The target was a Peptidase A2 domain-containing protein from unclassified Candidatus Altiarchaeales.

Target sequence: MSEAKMEFDYIDNVPIIRATVTNKDKEMSIYFFVDSGADITMIPISAAKRLGFTKWDNKLLFAEGVGGGKIPYFIRKVNISVGNKKFESEIACALSDDVPFLFGRKSFNGTICFNEKRKKIIFNE

Starting antibody Fv, numbered sequentially along each chain: VH: EVQLQQSGAELVKPGASVKLSCTASGFPIDYFQMHWVKQRPEKGLEWIGRIAPQTGATKYDPKFQDKATITADTSSNTAYLQLSSLTSEDTAVYYCAGFLPPPKQYWGQGTTLTVSS VL: DIQMTQSPASLSASVGETVTITCRASGNIGNRLAWYQQKQGKSPQLLVYNANKLADGVPSRFSGSGSGTQYSLKINSLQPEDFGSYYCQHYLNGFITFGGGTKLEIK

All structures and binding effects described here came from computation, not from measurement.

Following heavy-chain Asp30Leu, Arg50His and Lys104Asn, the antibody was predicted to bind more weakly. The original residues had met target Tyr31, Asp97 and Asp98, and Val14, respectively. The mutant could not be placed reliably, though histidine, shorter and mostly uncharged, would be unlikely to keep the arginine's salt bridge to Asp98.

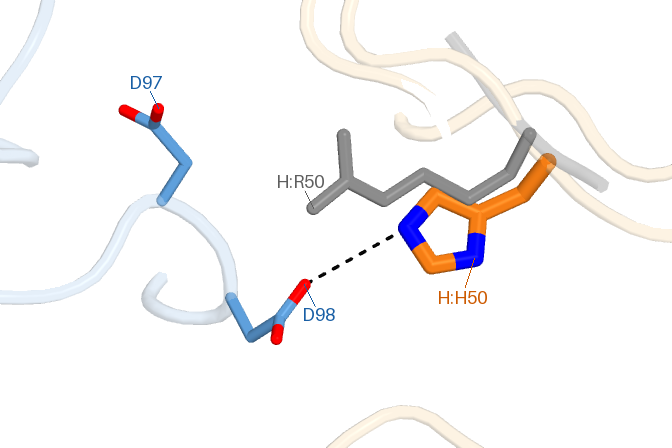
Heavy-chain Arg50His beside target Asp97 and Asp98, with the old side chain gray, the new one orange and target residues blue. Here and below, any dashes link polar atoms that lie close in one sampled model; only those that persist from model to model count as bonds in the text.

Heavy-chain Ala52Gln with Leu100Met gave a mutant expected to bind far more tightly than the starting design, and it became the current lead. Neither original residue had made steady contact. Now Gln52 in CDR-H2 reached target Phe101, and Met100 in CDR-H3 lay against target Val14. Both longer side chains probably filled unused space, though their contributions could not be separated.

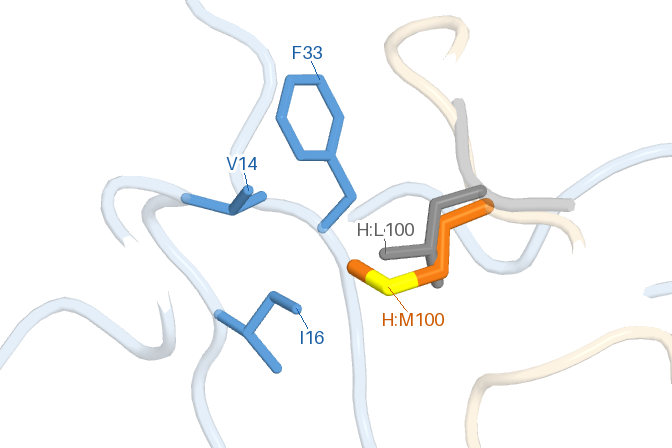
Heavy-chain Leu100Met with target Val14, Ile16 and Phe33.

Heavy-chain Tyr31Phe with light-chain Tyr91Asp was set against the current lead, and its predicted binding was superior, so both were kept. Without the hydroxyl, the CDR-H1 ring lost a hydrogen bond to the target Phe33 backbone but stayed against target Ile16, Tyr31, Phe32 and Phe33. Heavy-chain Pro101 regained an earlier contact with Phe33. Light-chain position 91 made no steady contact in either form, leaving the source of the gain uncertain.

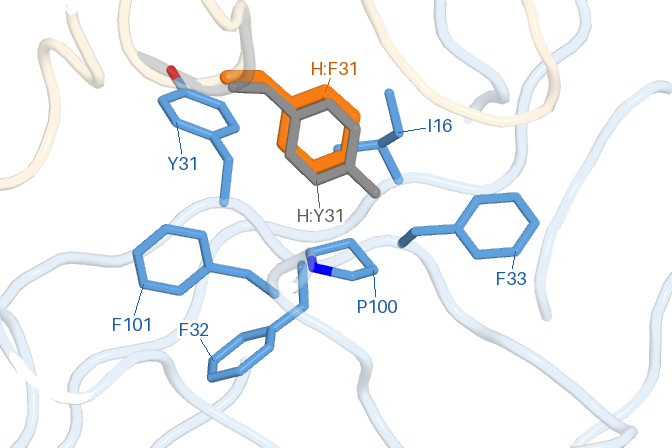
Heavy-chain Tyr31Phe among target Ile16, Tyr31, Phe32 and Phe33.

When introduced together, heavy-chain Phe31Tyr and Ala57Val impaired predicted binding. Both positions kept their partners, but heavy-chain Thr55 lost its hydrogen bond to target Ser46. The branched valine, lying against target Asp97, may have nudged CDR-H2.

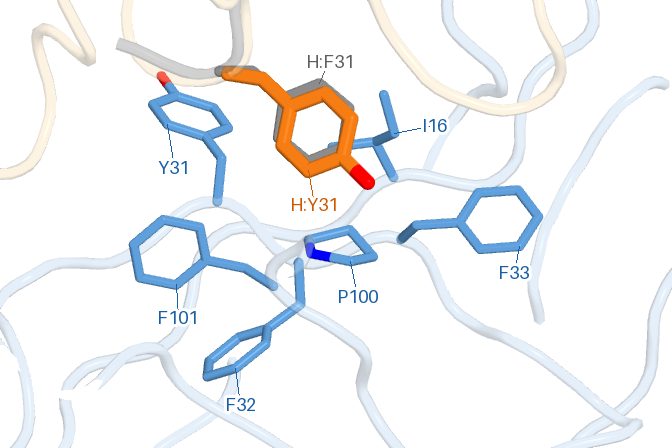
Heavy-chain Phe31Tyr among target Ile16, Tyr31, Phe32 and Phe33.

Relative to the current lead, heavy-chain Pro102Leu with light-chain Gly30Tyr left the modelled association about the same, and neither was retained. The leucine added target Phe33 to the proline's contact with Val14, without evident benefit. The tyrosine, like the glycine, only grazed target Gly67.

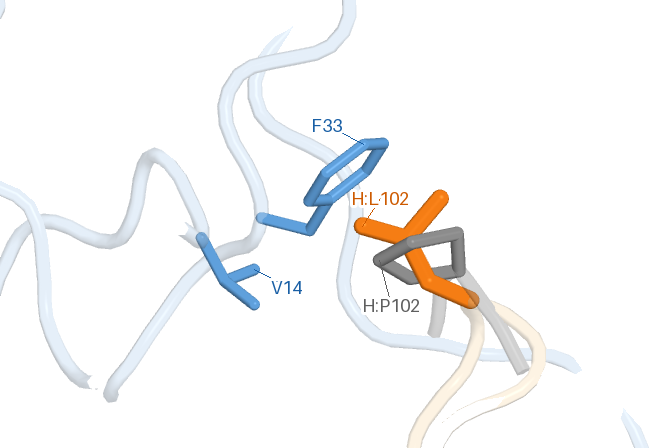
Heavy-chain Pro102Leu beside target Val14 and Phe33.

The heavy-chain Thr55Lys and Ala57Pro mutant was severely impaired in predicted binding. Thr55 had nestled against Ser46 and Ala47 in a target helix, hydrogen-bonding to the serine. Lysine lost these contacts, holding only a backbone hydrogen bond to target Arg50, whose charge may have repelled it. Pro57 touched target Ser46 as well as Asp97 and may also have constrained the loop.

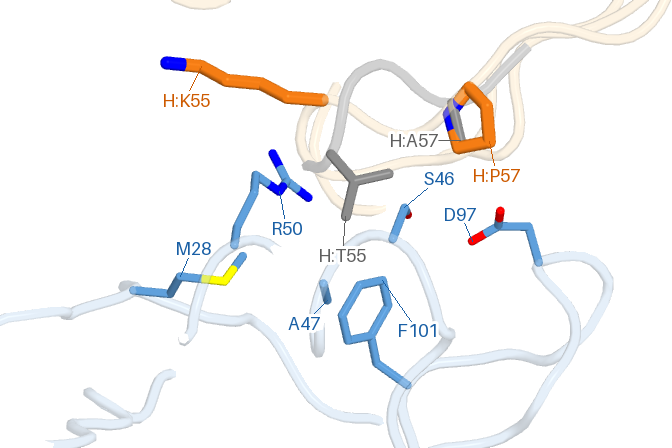
Heavy-chain Thr55Lys and Ala57Pro near target Ser46, Ala47, Arg50 and Asp97.

Following heavy-chain Pro28Leu, Asp30Pro and Phe31Tyr, the antibody was predicted to bind about as strongly as before, and the current lead stood. Positions 28 and 30 still touched target Tyr31. The new tyrosine traded target Phe32 and Phe33 for Ile11 and a hydrogen bond to Asp12, while heavy-chain Phe27 lost target Ile11 and Ile16. Gains and losses may have cancelled.

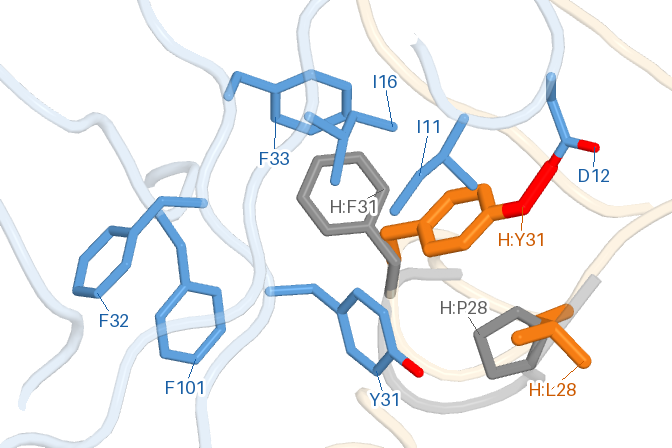
Heavy-chain Phe31Tyr and Pro28Leu near target Ile11, Asp12, Ile16 and Tyr31.

Heavy-chain Pro28Leu, Phe31Tyr and Phe32Leu gave a mutant expected to bind more tightly, and it became the current lead. Leu28 stayed on target Tyr31, and the restored tyrosine again shifted from target Phe32 and Phe33 toward Ile11. Heavy-chain Gln52 exchanged target Phe101 for a hydrogen bond to the Asp97 backbone. Position 32 made no steady contact either way, so any effect was probably indirect. Since this mutant also retained Asp30, the comparison with the previous one did not isolate Phe32Leu.

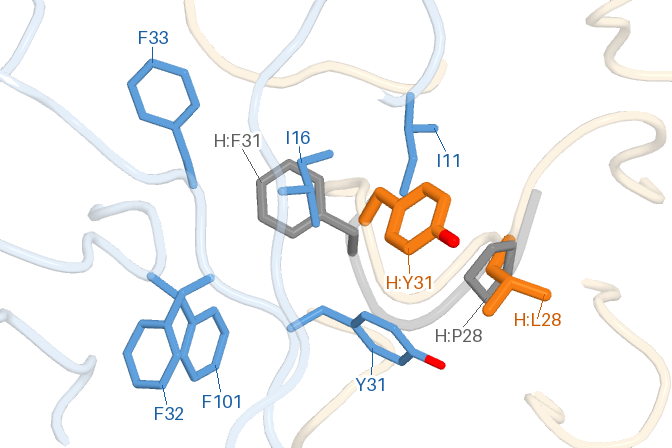
Heavy-chain Phe31Tyr and Pro28Leu near target Ile11, Ile16 and Tyr31.

Heavy-chain Tyr31Leu and Lys59His with light-chain Arg32Ser proved inferior to the current lead in computed binding. His59 touched target Asp97 but gave up the salt bridge to Asp98, and Ser32 lost the arginine's hydrogen bond to the target Val66 backbone. Leu31 moved from target Ile11 toward Phe32 and Phe33, and the whole antibody shifted. Losing two polar anchors plausibly outweighed the new packing.

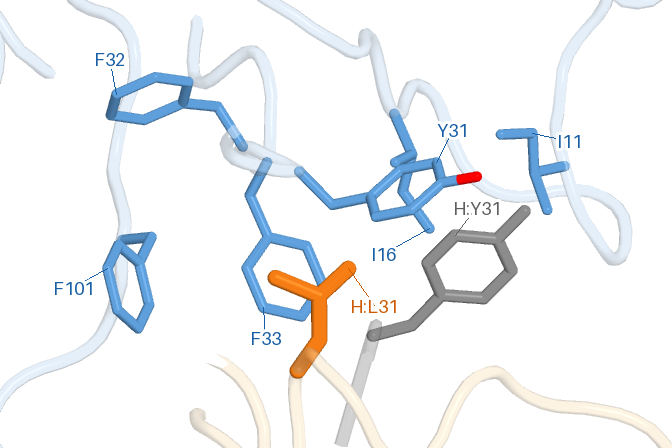
Heavy-chain Tyr31Leu among target Ile11, Ile16, Tyr31, Phe32 and Phe33.

Introducing heavy-chain Phe27Ile and Pro101Asp with light-chain Arg32Lys impaired predicted binding. Pro101 had rested on target Phe33 and Pro100, a nonpolar patch poorly suited to a carboxylate, and the aspartate scarcely reached it. Lys32 touched target Gly67 but lacked the hydrogen bond to Val66. Position 27 remained peripheral.

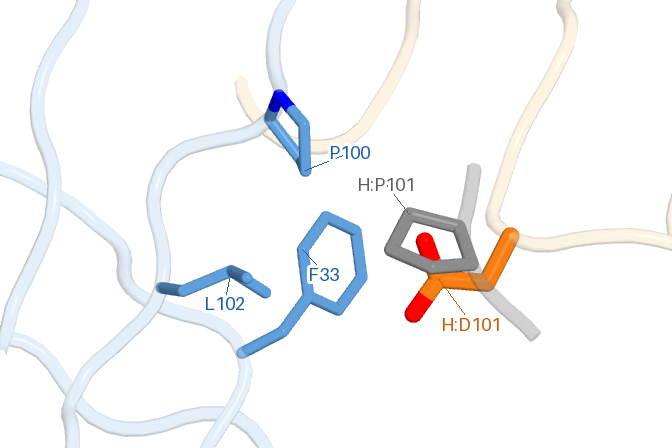
Heavy-chain Pro101Asp beside target Phe33, Pro100 and Leu102.

Relative to the current lead, heavy-chain Lys104Asn with light-chain Gly94Arg greatly weakened the modelled association. Lys104 had formed a salt bridge and a backbone hydrogen bond with target Asp12 while lying along Val14. The short, neutral asparagine only brushed them, which was the likeliest cause. Arg94, like the glycine, hardly met target Asp98 despite its complementary charge.

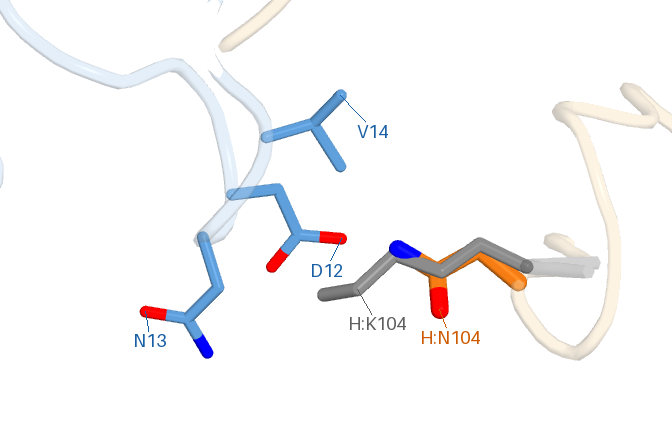
Heavy-chain Lys104Asn beside target Asp12, Asn13 and Val14.

The heavy-chain Tyr31Trp and light-chain Asn50Phe mutant was impaired in predicted binding. Tryptophan kept target Ile11, Ile16 and Tyr31, and the phenylalanine reached target Val66 where asparagine had only skimmed Gly67. These contacts did not explain the decline.

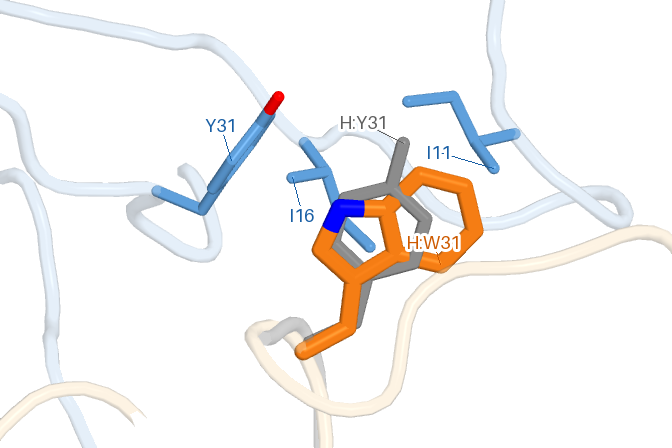
Heavy-chain Tyr31Trp with target Ile11, Ile16 and Tyr31.

Following heavy-chain Gln52Asn and Pro101Tyr, the antibody was predicted to bind more weakly. Gln52 had hydrogen-bonded to the backbone of target Asp97 and Val99, and asparagine, one methylene shorter, apparently could not reach. Tyr101 added target Leu102 to the proline's partners, but this did not rescue the pair.

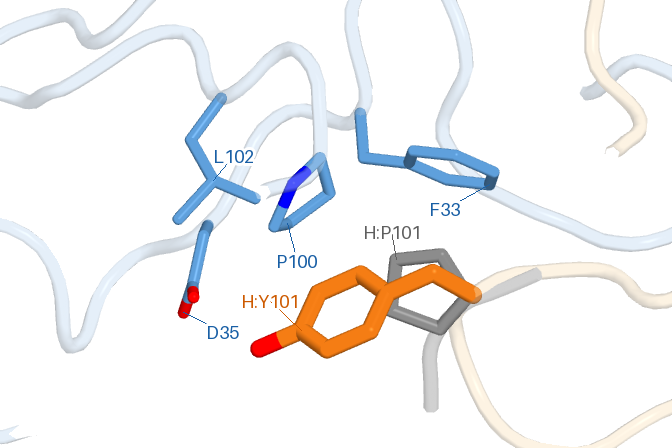
Heavy-chain Pro101Tyr beside target Phe33, Pro100 and Leu102.

Heavy-chain Pro101Ala with light-chain Arg32Val gave a mutant expected to bind less tightly than the current lead. Alanine seemed too small to reach target Phe33 and Pro100. Valine lay against target Val66, but its side chain could not donate the arginine's hydrogen bond.

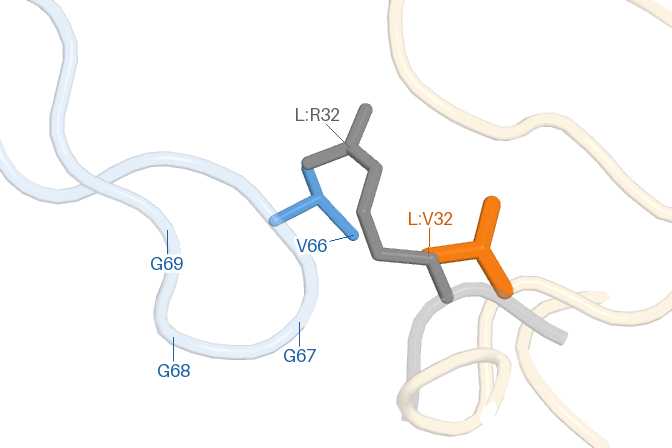
Light-chain Arg32Val beside target Val66, Gly67, Gly68 and Gly69.

Heavy-chain Arg50Ser, Gln52Phe and Pro101Val proved far inferior in computed binding. Ser50 lost both the salt bridge to target Asp98 and the hydrogen bond to the Asp97 backbone. Phe52 touched Asp97 without the glutamine's hydrogen bonds, and Val101 traded target Pro100 for Val14 while keeping Phe33. Stripping polar partners from the acidic loop probably mattered most.

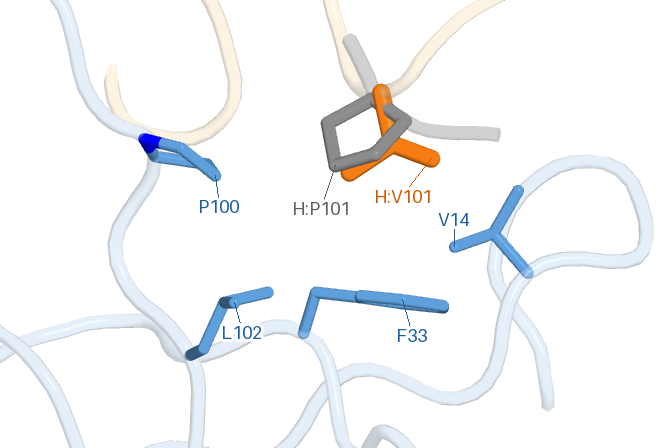
Heavy-chain Pro101Val among target Val14, Phe33, Pro100 and Leu102.

The best design overall, predicted to bind far better than the start, carried heavy-chain Pro28Leu, Phe32Leu, Ala52Gln and Leu100Met with light-chain Tyr91Asp. Heavy-chain position 31 had returned to tyrosine.

Final sequence: VH: EVQLQQSGAELVKPGASVKLSCTASGFLIDYLQMHWVKQRPEKGLEWIGRIQPQTGATKYDPKFQDKATITADTSSNTAYLQLSSLTSEDTAVYYCAGFMPPPKQYWGQGTTLTVSS VL: DIQMTQSPASLSASVGETVTITCRASGNIGNRLAWYQQKQGKSPQLLVYNANKLADGVPSRFSGSGSGTQYSLKINSLQPEDFGSYYCQHDLNGFITFGGGTKLEIK

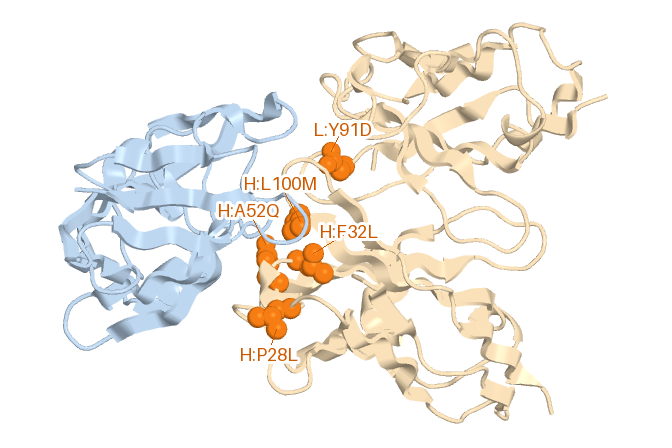
The final complex, with the target pale blue, the antibody pale orange and side chains differing from the start as orange spheres.

Every mutant combined mutations, so individual preferences remained inferences. The predictions favored long, positive side chains at the target's acidic loops, with heavy-chain Arg50 and Lys59 on Asp98 and Lys104 on Asp12. They also favored donors that could reach exposed target backbone, namely heavy-chain Gln52 at Asp97 and Val99 and light-chain Arg32 at Val66. Nonpolar patches suited heavy-chain Met100 at target Val14, Pro101 at Phe33 and Pro100, and tyrosine or phenylalanine at heavy-chain 31 against target Ile16 and Tyr31. Beside the target helix, small heavy-chain Thr55 and Ala57 were preferred. The changes to avoid were shortening or neutralizing the polar anchors, replacing heavy-chain Pro101, and adding bulk or positive charge near target Ser46 and Arg50.